Antibody Fv variants against acylphosphatase-2

Target, acylphosphatase-2 from the melanogaster group: MGIPDIRLLVTLDFEVYGHVQGLNLTKDTRDRCTKAGITGWVKNSKQGTIVGKMQGPKEEVDKLIAWLSSEGSPGCQIDRCDVRNVGNLSRLDYKDFAIRF

Starting Fv, numbered sequentially along each chain: VH: DVQLQESGPSLVKPSQTLSLTCSVTGDPNTYQSSSWIRKFPGNRLEYMGYVLPTGLAYYNPSLKSRISITRDTSKNQYYLDLNSVTTEDTATYYCANFRLSYWGQGTLVTVSA VL: DIVLTQSPATLSVTPGNSVSLSCRASQSISKKLHWYQQKSHESPRLLIKYASTLVSGIPSRFRGRGRGTRFRLSINSVETEDFGMYFCQQSKNNIFTFGGGTKLEIK

Predicted complex (target, then binder):
């Protein structure tokens, strides 16, 4: 047994710009977040973006943001991923990761 | 609109560290991935690396042991450090957004004894 | 490493004529190919994203096409402000690479 395993939990809001709707990006984001232990939500916006909030271990959130910044779901053409309201958490505010409408 | 501006020394001696700053104007609470690119004499462009909004950086393998890209969210600034420079590192250095649709003006850095 | 080979290295044209520039990738990059213009003493300017999507504010005389390993940038009726360097850039990998450039100059 080494140093106490206090995983750093982070929270952030994200918005993905580009040709990103109608390509299963919300579903793939939910699936990836669920497997990674990330909680929060994602939805299609009226502006044609994908918006959401994710909370979870920093290393897993980093991987999700990297994917949303570059590749995304097949067929996506991502112009940018904006991140806002980054912070540390002592506990998650959500029970799962959900698609909102 | 987002605006980017590079700053730093224009002359660096061989074996020293080249250090540049990219200042970003715009909403200080919104973070994006940012990139560094350089253009050598002779018009060759080289992508150097990028940093995610979360602070994790990725580098061109050709520069991996010499390069560091970091950010300071409180100042909305991004930094490039390139260690152990030689005259072959003489180039115009640019910062840009990740998708390279917005570029700074560029700054010429000459490496000379 | 994905190598982009641009040809020709230099292209001389009389204003009013049309030109086509080539970019070849060493492996398939789908449509993840982007075109930039760089004039003397200016920063690169994105013209075309994802092989064929014209960027807002870029004149419609610029057109891109291609997929896989072969891409072309066309300029219909070249204007005097079009002279300068043109670069292709791939985004299949997040450590991007650029072609060697084509210099468009007045004939």
């Amino acid at each position: 047994m080494g140093i106490p395993d206090i995983r750093l939990l982070v929270t952030l809001d994200f918005e993905v710009y580009g040709h990103v709707q109608g390509l299963n990006l919300t579903k793939d984001t939910r699936d990836r977040c669920t497997k990674a232990g990330i909680t929060g939500w994602v939805k299609n916006s009226k502006q044609g973006t994908i918006v959401g909030k994710m909370q979870g271990p920093k290393e897993e959130v980093d991987k999700l943001i990297a994917w949303l910044s570059s590749e995304g779901s097949p067929g996506c053409q991502i112009d940018r991923c904006d991140v806002r309201n980054v912070g540390n958490l002592s506990r998650l505010d959500y029970k799962d990761f959900a698609i909102r409408f | 609109d987002v605006q980017l501006q590079e700053s730093g020394p224009s002359l660096v001696k061989p074996s020293q560290t080249l250090s540049l700053t990219c200042s970003v104007t715009g909403d200080p609470n919104t973070y994006q991935s940012s990139s560094w690119i350089r253009k050598f004499p002779g018009n060759r462009l080289e992508y150097m690396g990028y940093v995610l909004p979360t602070g994790l950086a990725y580098y061109n393998p050709s520069l991996k042991s010499r390069i560091s890209i970091t950010r300071d969210t409180s100042k909305n600034q991004y930094y490039l450090d390139l260690n152990s420079v030689t005259t072959e590192d003489t180039a115009t250095y640019y910062c840009a957004n990740f998708r390279l649709s917005y570029w700074g003006q560029g700054t010429l850095v000459t490496v000379s004894a | 490493d994905i190598v982009l080979t641009q040809s020709p290295a230099t292209l001389s044209v009389t204003p009013g004529n049309s030109v086509s520039l080539s970019c070849r990738a060493s492996q398939s990059i789908s449509k993840k190919l982007h075109w930039y213009q760089q004039k003397s003493h200016e920063s690169p300017r994105l013209l075309i994203k994802y092989a064929s999507t014209l960027v807002s504010g870029i004149p419609s005389r610029f057109r891109g096409r291609g997929r896989g390993t072969r891409f072309r940038l066309s300029i219909n009726s070249v204007e005097t402000e079009d002279f300068g360097m043109y670069f292709c850039q791939q985004s299949k990998n997040n450590i991007f690479t650029f072609g060697g450039g084509t210099k468009l100059e007045i004939k």

All structures and binding effects described here are computed predictions, and none is measured.

Variant 1. VH T54L, in CDR-H2, gives a predicted gain. Thr54 hydrogen-bonds to target Lys58 and Asp62 and rests against Ile65. Leu54 instead packs against target Leu12, Lys58, Val61, Asp62 and Val86, with a backbone hydrogen bond to Asp62. The longer nonpolar side chain probably suits this largely hydrophobic patch, where helix meets strand and loop. This becomes the incumbent.

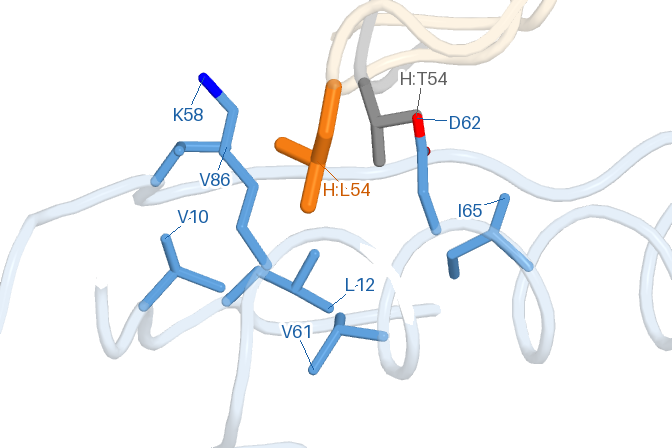
VH T54L, with the old side chain gray, the new one orange and target residues, including Leu12, Val61, Asp62 and Val86, blue. Only one of the repeated predictions is pictured each time, with dashes for its possible hydrogen bonds; some don't hold up in repeat predictions, and the text doesn't count them.

Variant 2. VH Y31K with VH L54V brings a predicted loss. In CDR-H1, Lys31 keeps the tyrosine's backbone hydrogen bond to target Val83 but not its packing on Val83 and Val86. The shorter Val54 reaches only target Asp62 and Ile65. Both positions give up nonpolar contact, so either could be responsible. The incumbent stays.

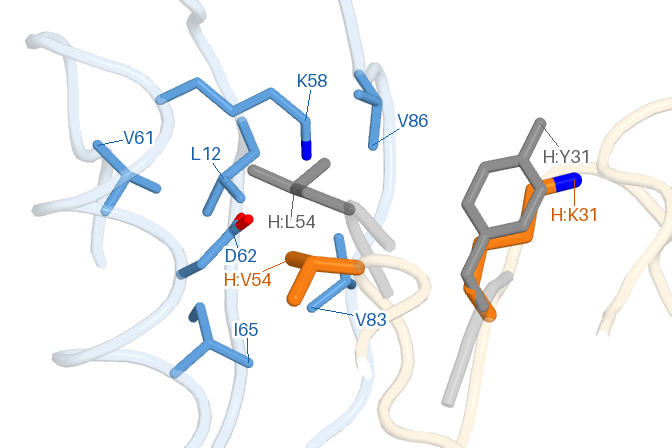
VH L54V and Y31K with target Leu12, Asp62, Ile65, Val83 and Val86.

Variant 3. VH Q32W leaves predicted binding about the same. Gln32 hydrogen-bonds to target Asp82, whereas the tryptophan finds no stable partner. That bond appears dispensable, and the large ring offers no evident advantage. Gln32 is retained.

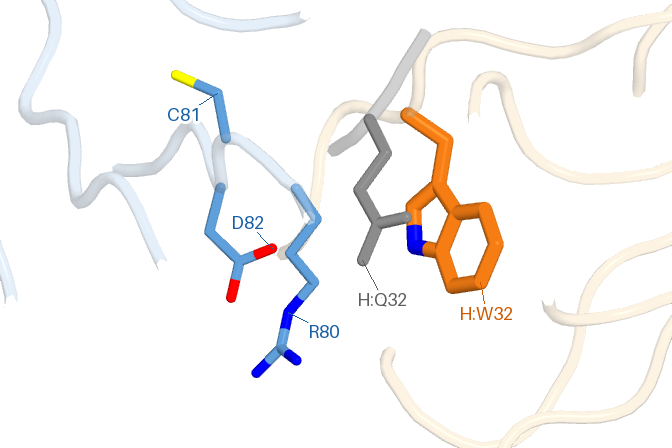
VH Q32W near target Arg80, Cys81 and Asp82.

Variant 4. Pairing VH N29S with VL Y50L produces a large predicted loss. VH position 29 only grazes the target with either side chain. In CDR-L2, Leu50 still packs on target Gln77, but lacks the hydroxyl to renew Tyr50's hydrogen bond to the Ile78 backbone. The Fv shifts, and VH Thr30 loses target Asp82 and Arg84. The missing hydroxyl is a plausible cause, though the pair does not isolate it. Neither substitution is kept.

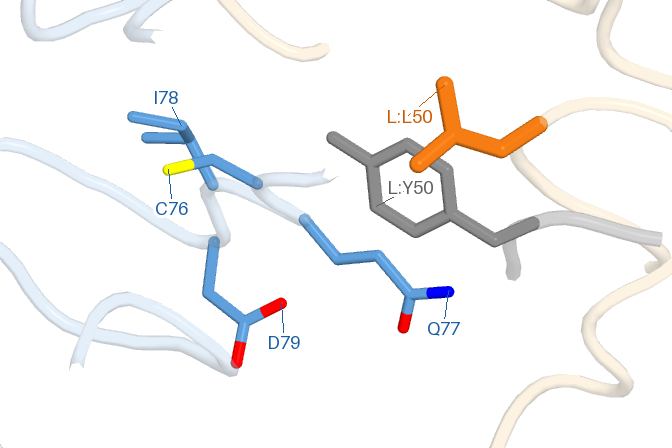
VL Y50L beside target Gln77, Ile78 and Asp79.

Variant 5. A predicted loss follows VH Y31H with VH L54P. His31 makes no steady contact, forfeiting the backbone bond to target Val83. Pro54, compact and without an amide hydrogen, packs only on target Asp62 and Ile65 and loses the backbone bond to Asp62. The Fv repositions, with VH Gln32 now bonding to the target Val83 backbone. The two effects cannot be separated, and the incumbent stands.

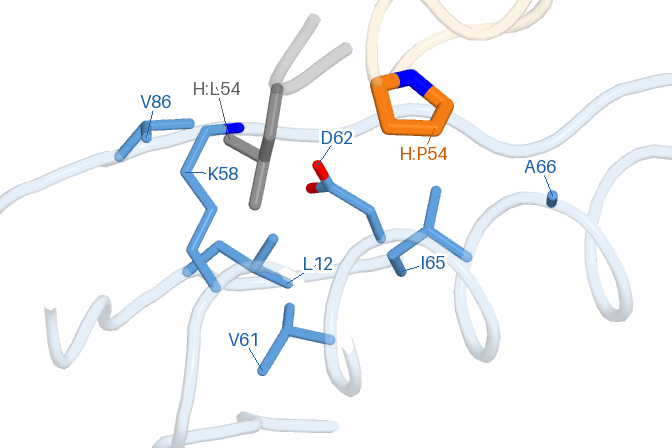
VH L54P with target Leu12, Val61, Asp62, Ile65 and Val86.

Variant 6. VH D27Q makes no appreciable difference to predicted binding. Asp27 forms a salt bridge with target Arg84, and the neutral glutamine has no lasting contact. The bridge seems to add little, perhaps because water solvates these charges nearly as well as they satisfy each other. Asp27 remains.

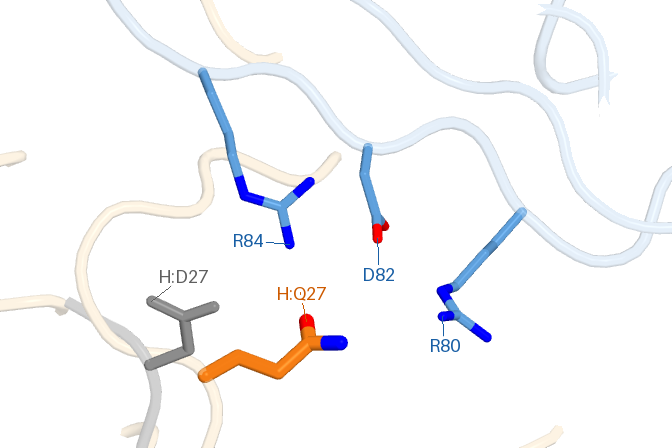
VH D27Q near target Arg80, Asp82 and Arg84.

Variant 7. VH S33D plus VH Y58V registers a predicted loss. Ser33 and Tyr58 brush target Ser69 and Lys63, respectively, and neither replacement holds a contact. Nearby, hydrogen bonds from VH Thr30 to target Arg84 and from VH Gln32 to target Asp82 disappear. An unpaired carboxylate at the interface may be costly, but so may removal of the aromatic ring. Both substitutions are dropped.

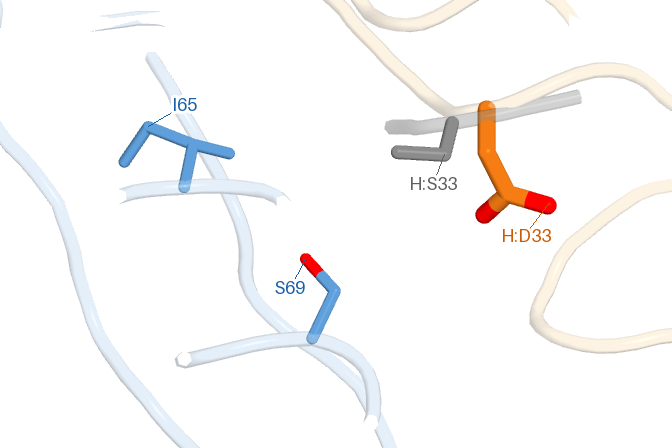
VH S33D near target Ile65 and Ser69.

Variant 8. With VH L54M, predicted binding is essentially unchanged. Methionine keeps leucine's packing on target Lys58, Asp62 and Val86 and the backbone bond to Asp62, while trading Leu12 and Val61 for Val10. The patch apparently accepts either shape, provided the side chain is nonpolar and long enough. Leu54 stays.

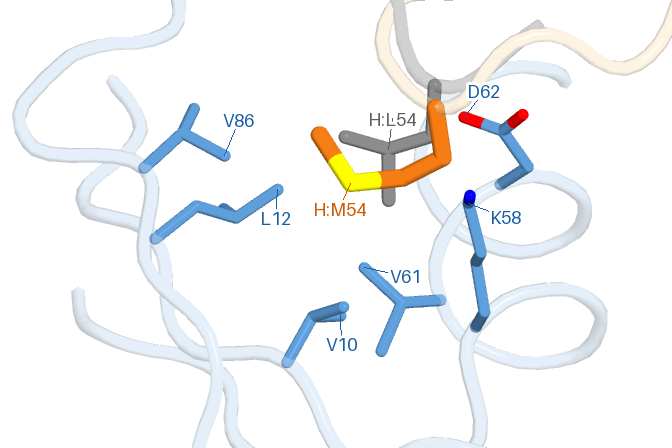
VH L54M among target Val10, Leu12, Lys58, Val61, Asp62 and Val86.

Variant 9. VL Y50T on its own causes a large predicted loss. Tyr50 packs on target Gln77 and hydrogen-bonds to the Ile78 backbone, while threonine only skims Gln77. Threonine has a hydroxyl but little reach, and the leucine in variant 4 has bulk but no hydroxyl. Together they suggest that this site needs a ring holding a polar tip out to the target strand. The incumbent keeps Tyr50.

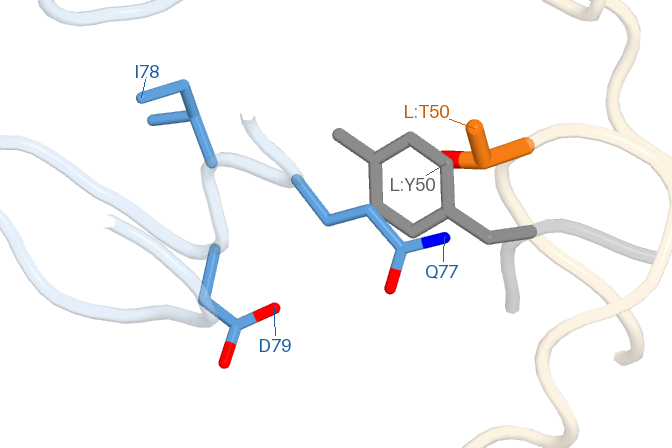
VL Y50T beside target Gln77, Ile78 and Asp79.

Variant 10. VH Y31R yields a predicted gain. Arginine preserves the backbone hydrogen bond to target Val83 and the packing on Val86, and gives up tyrosine's packing on Val83. Its long side chain can lie against a nonpolar surface while leaving the charge exposed, but no new contact accounts for the improvement. The incumbent now carries VH Arg31 and Leu54.

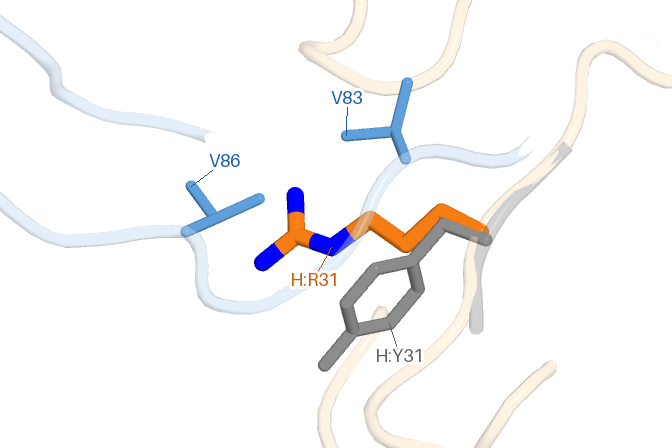
VH Y31R with target Val83 and Val86.

Variant 11. VH R31I results in a large predicted loss. Isoleucine holds neither the backbone bond to target Val83 nor the packing on Val86, and neighboring VH Thr30 loses target Asp82 and Arg84. VH Gln32 takes up contact with Val83 instead. Branching close to the backbone may disturb the loop's fit, although the unbranched histidine in variant 5 also lacks the bond. Arg31 is retained.

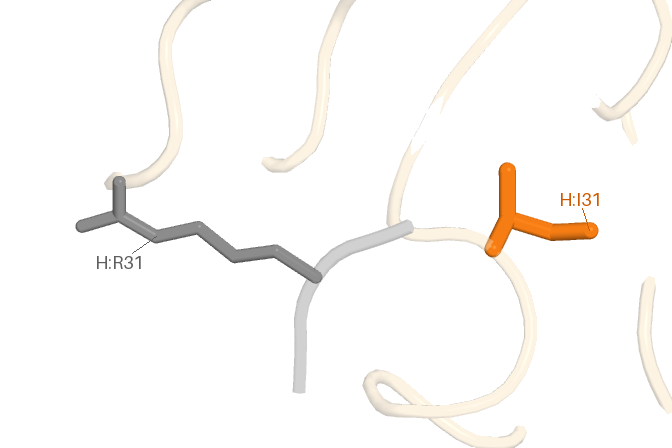
VH R31I, with the old binder overlaid on the new pose and no target residue near enough to be drawn.

Variant 12. For VH L52Y, the outcome is a large predicted loss. Leu52 in CDR-H2 lies against Asp62 and Ala66 of the target helix. Tyrosine keeps Ala66 but exchanges Asp62 for Ser69. The rigid ring may be too bulky to sit well here, though this modest change in contacts does not explain so large an effect. The incumbent is unchanged.

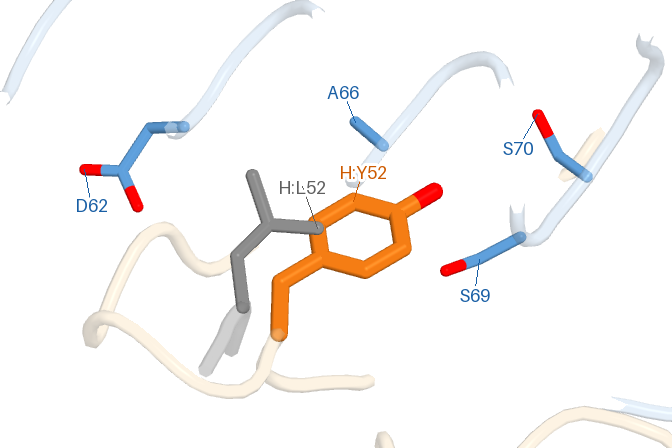
VH L52Y along target Asp62, Ala66, Ser69 and Ser70.

Variant 13. VH T30I shows neither a predicted gain nor a loss. Isoleucine, branched like threonine, maintains the packing on target Asp82 and Arg84 but cannot make the hydrogen bond to Arg84. Shape seems to matter more here than the hydroxyl. Thr30 stays in the incumbent.

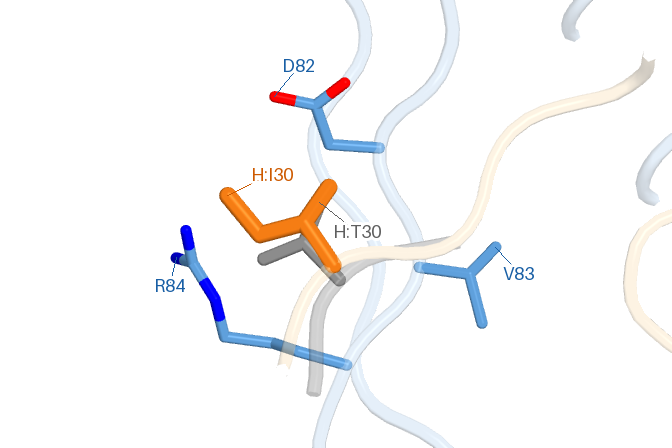
VH T30I against target Asp82, Val83 and Arg84.

Variant 14. Combining VH T30S and VH G55A leads to a predicted loss. Ser30 still packs on target Arg84, but loses the hydrogen bond to it and the packing on Asp82. Ala55 retains glycine's backbone bond to target Asp62. VH Asp27 also comes close to the like-charged target Asp82. Reduced packing, repulsion or strain from replacing a loop glycine could each contribute. Neither substitution is adopted.

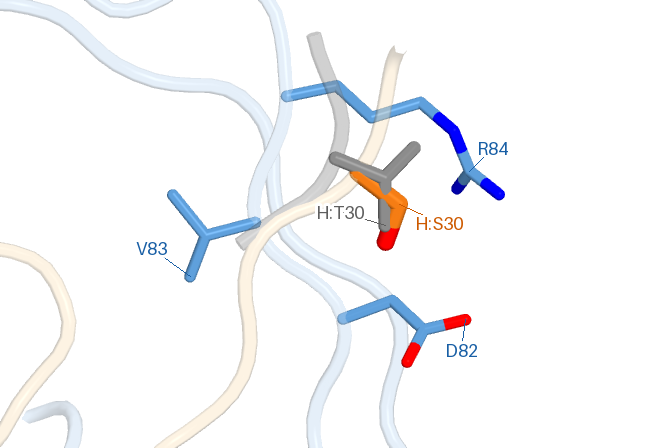
VH T30S near target Asp82, Val83 and Arg84.

Variant 15. The framework substitution VL K49Y gives a predicted loss. Lys49 forms a salt bridge with target Asp79, which the uncharged tyrosine meets only glancingly. Unlike the bridge removed in variant 6, this charge pair appears to matter. Lys49 is kept.

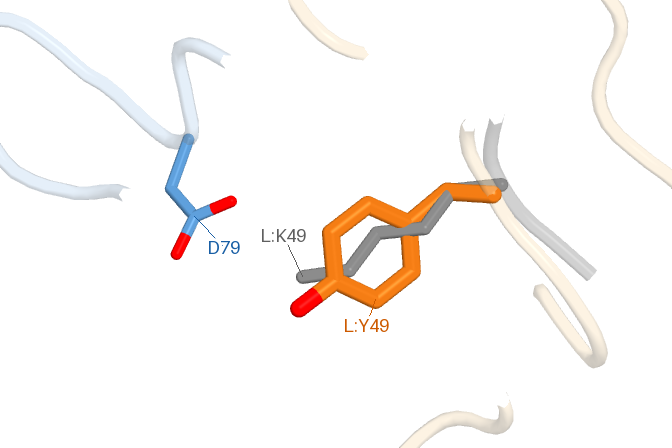
VL K49Y beside target Asp79.

Variant 16. VH T30I with VH S33P delivers a predicted gain. Ile30 again packs on target Asp82 and Arg84 without the hydrogen bond. Pro33 lightly touches target Ile65, Ser69 and Cys81, where serine grazes only Ser69. Because T30I alone makes no difference on the same incumbent, the gain probably comes from proline, by itself or together with isoleucine. Such faint contacts explain little, but proline may stiffen CDR-H1 in a favorable shape. Both substitutions enter the incumbent.

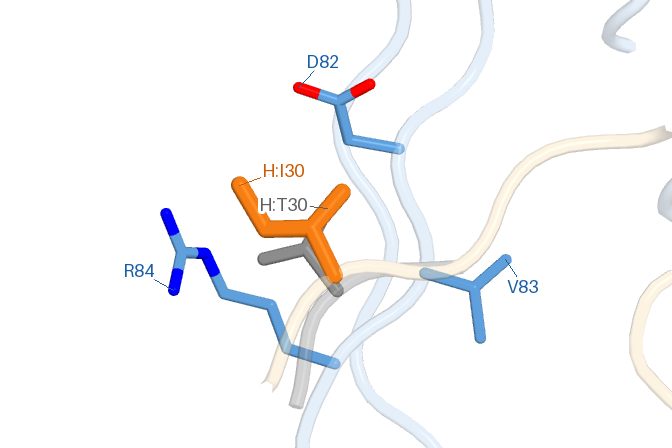
VH T30I with target Asp82, Val83 and Arg84.

The best design overall is variant 16, carrying VH T30I, Y31R, S33P and T54L. Its modelled interface is confident, and it shows a large predicted gain over the starting Fv.

Final sequence: VH: DVQLQESGPSLVKPSQTLSLTCSVTGDPNIRQPSSWIRKFPGNRLEYMGYVLPLGLAYYNPSLKSRISITRDTSKNQYYLDLNSVTTEDTATYYCANFRLSYWGQGTLVTVSA VL: DIVLTQSPATLSVTPGNSVSLSCRASQSISKKLHWYQQKSHESPRLLIKYASTLVSGIPSRFRGRGRGTRFRLSINSVETEDFGMYFCQQSKNNIFTFGGGTKLEIK

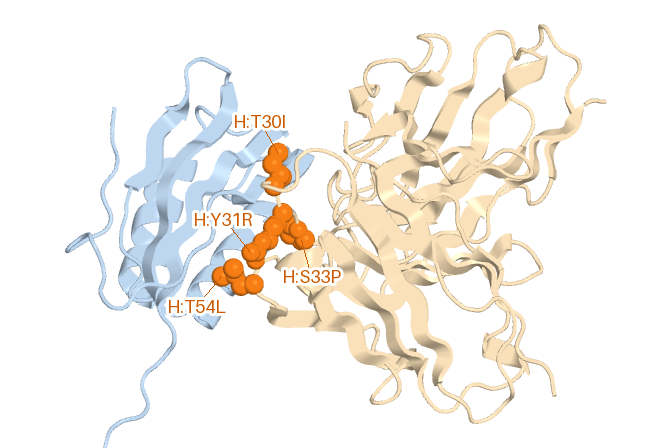
The final complex, with the target pale blue, the binder pale orange and side chains that differ from the start as orange spheres.

Against this target, the predictions favor a long nonpolar side chain, leucine or methionine, at VH 54 to reach the patch around target Leu12, Val61 and Val86, with leucine at VH 52 against the helix. In CDR-H1 they favor arginine at VH 31, bonded through its backbone to target Val83, and proline at VH 33 alongside isoleucine at VH 30. On the light chain, they favor VL Tyr50 reaching the target Ile78 backbone and VL Lys49 pairing with target Asp79. The polar contacts of VH Asp27, Thr30 and Gln32 each appear expendable.

The predictions argue against isoleucine at VH 31, tyrosine at VH 52, threonine at VL 50 and loss of the charge at VL 49. Valine or proline at VH 54, aspartate at VH 33, serine at VH 30 and leucine at VL 50 also look unfavorable, though each is seen only alongside another substitution.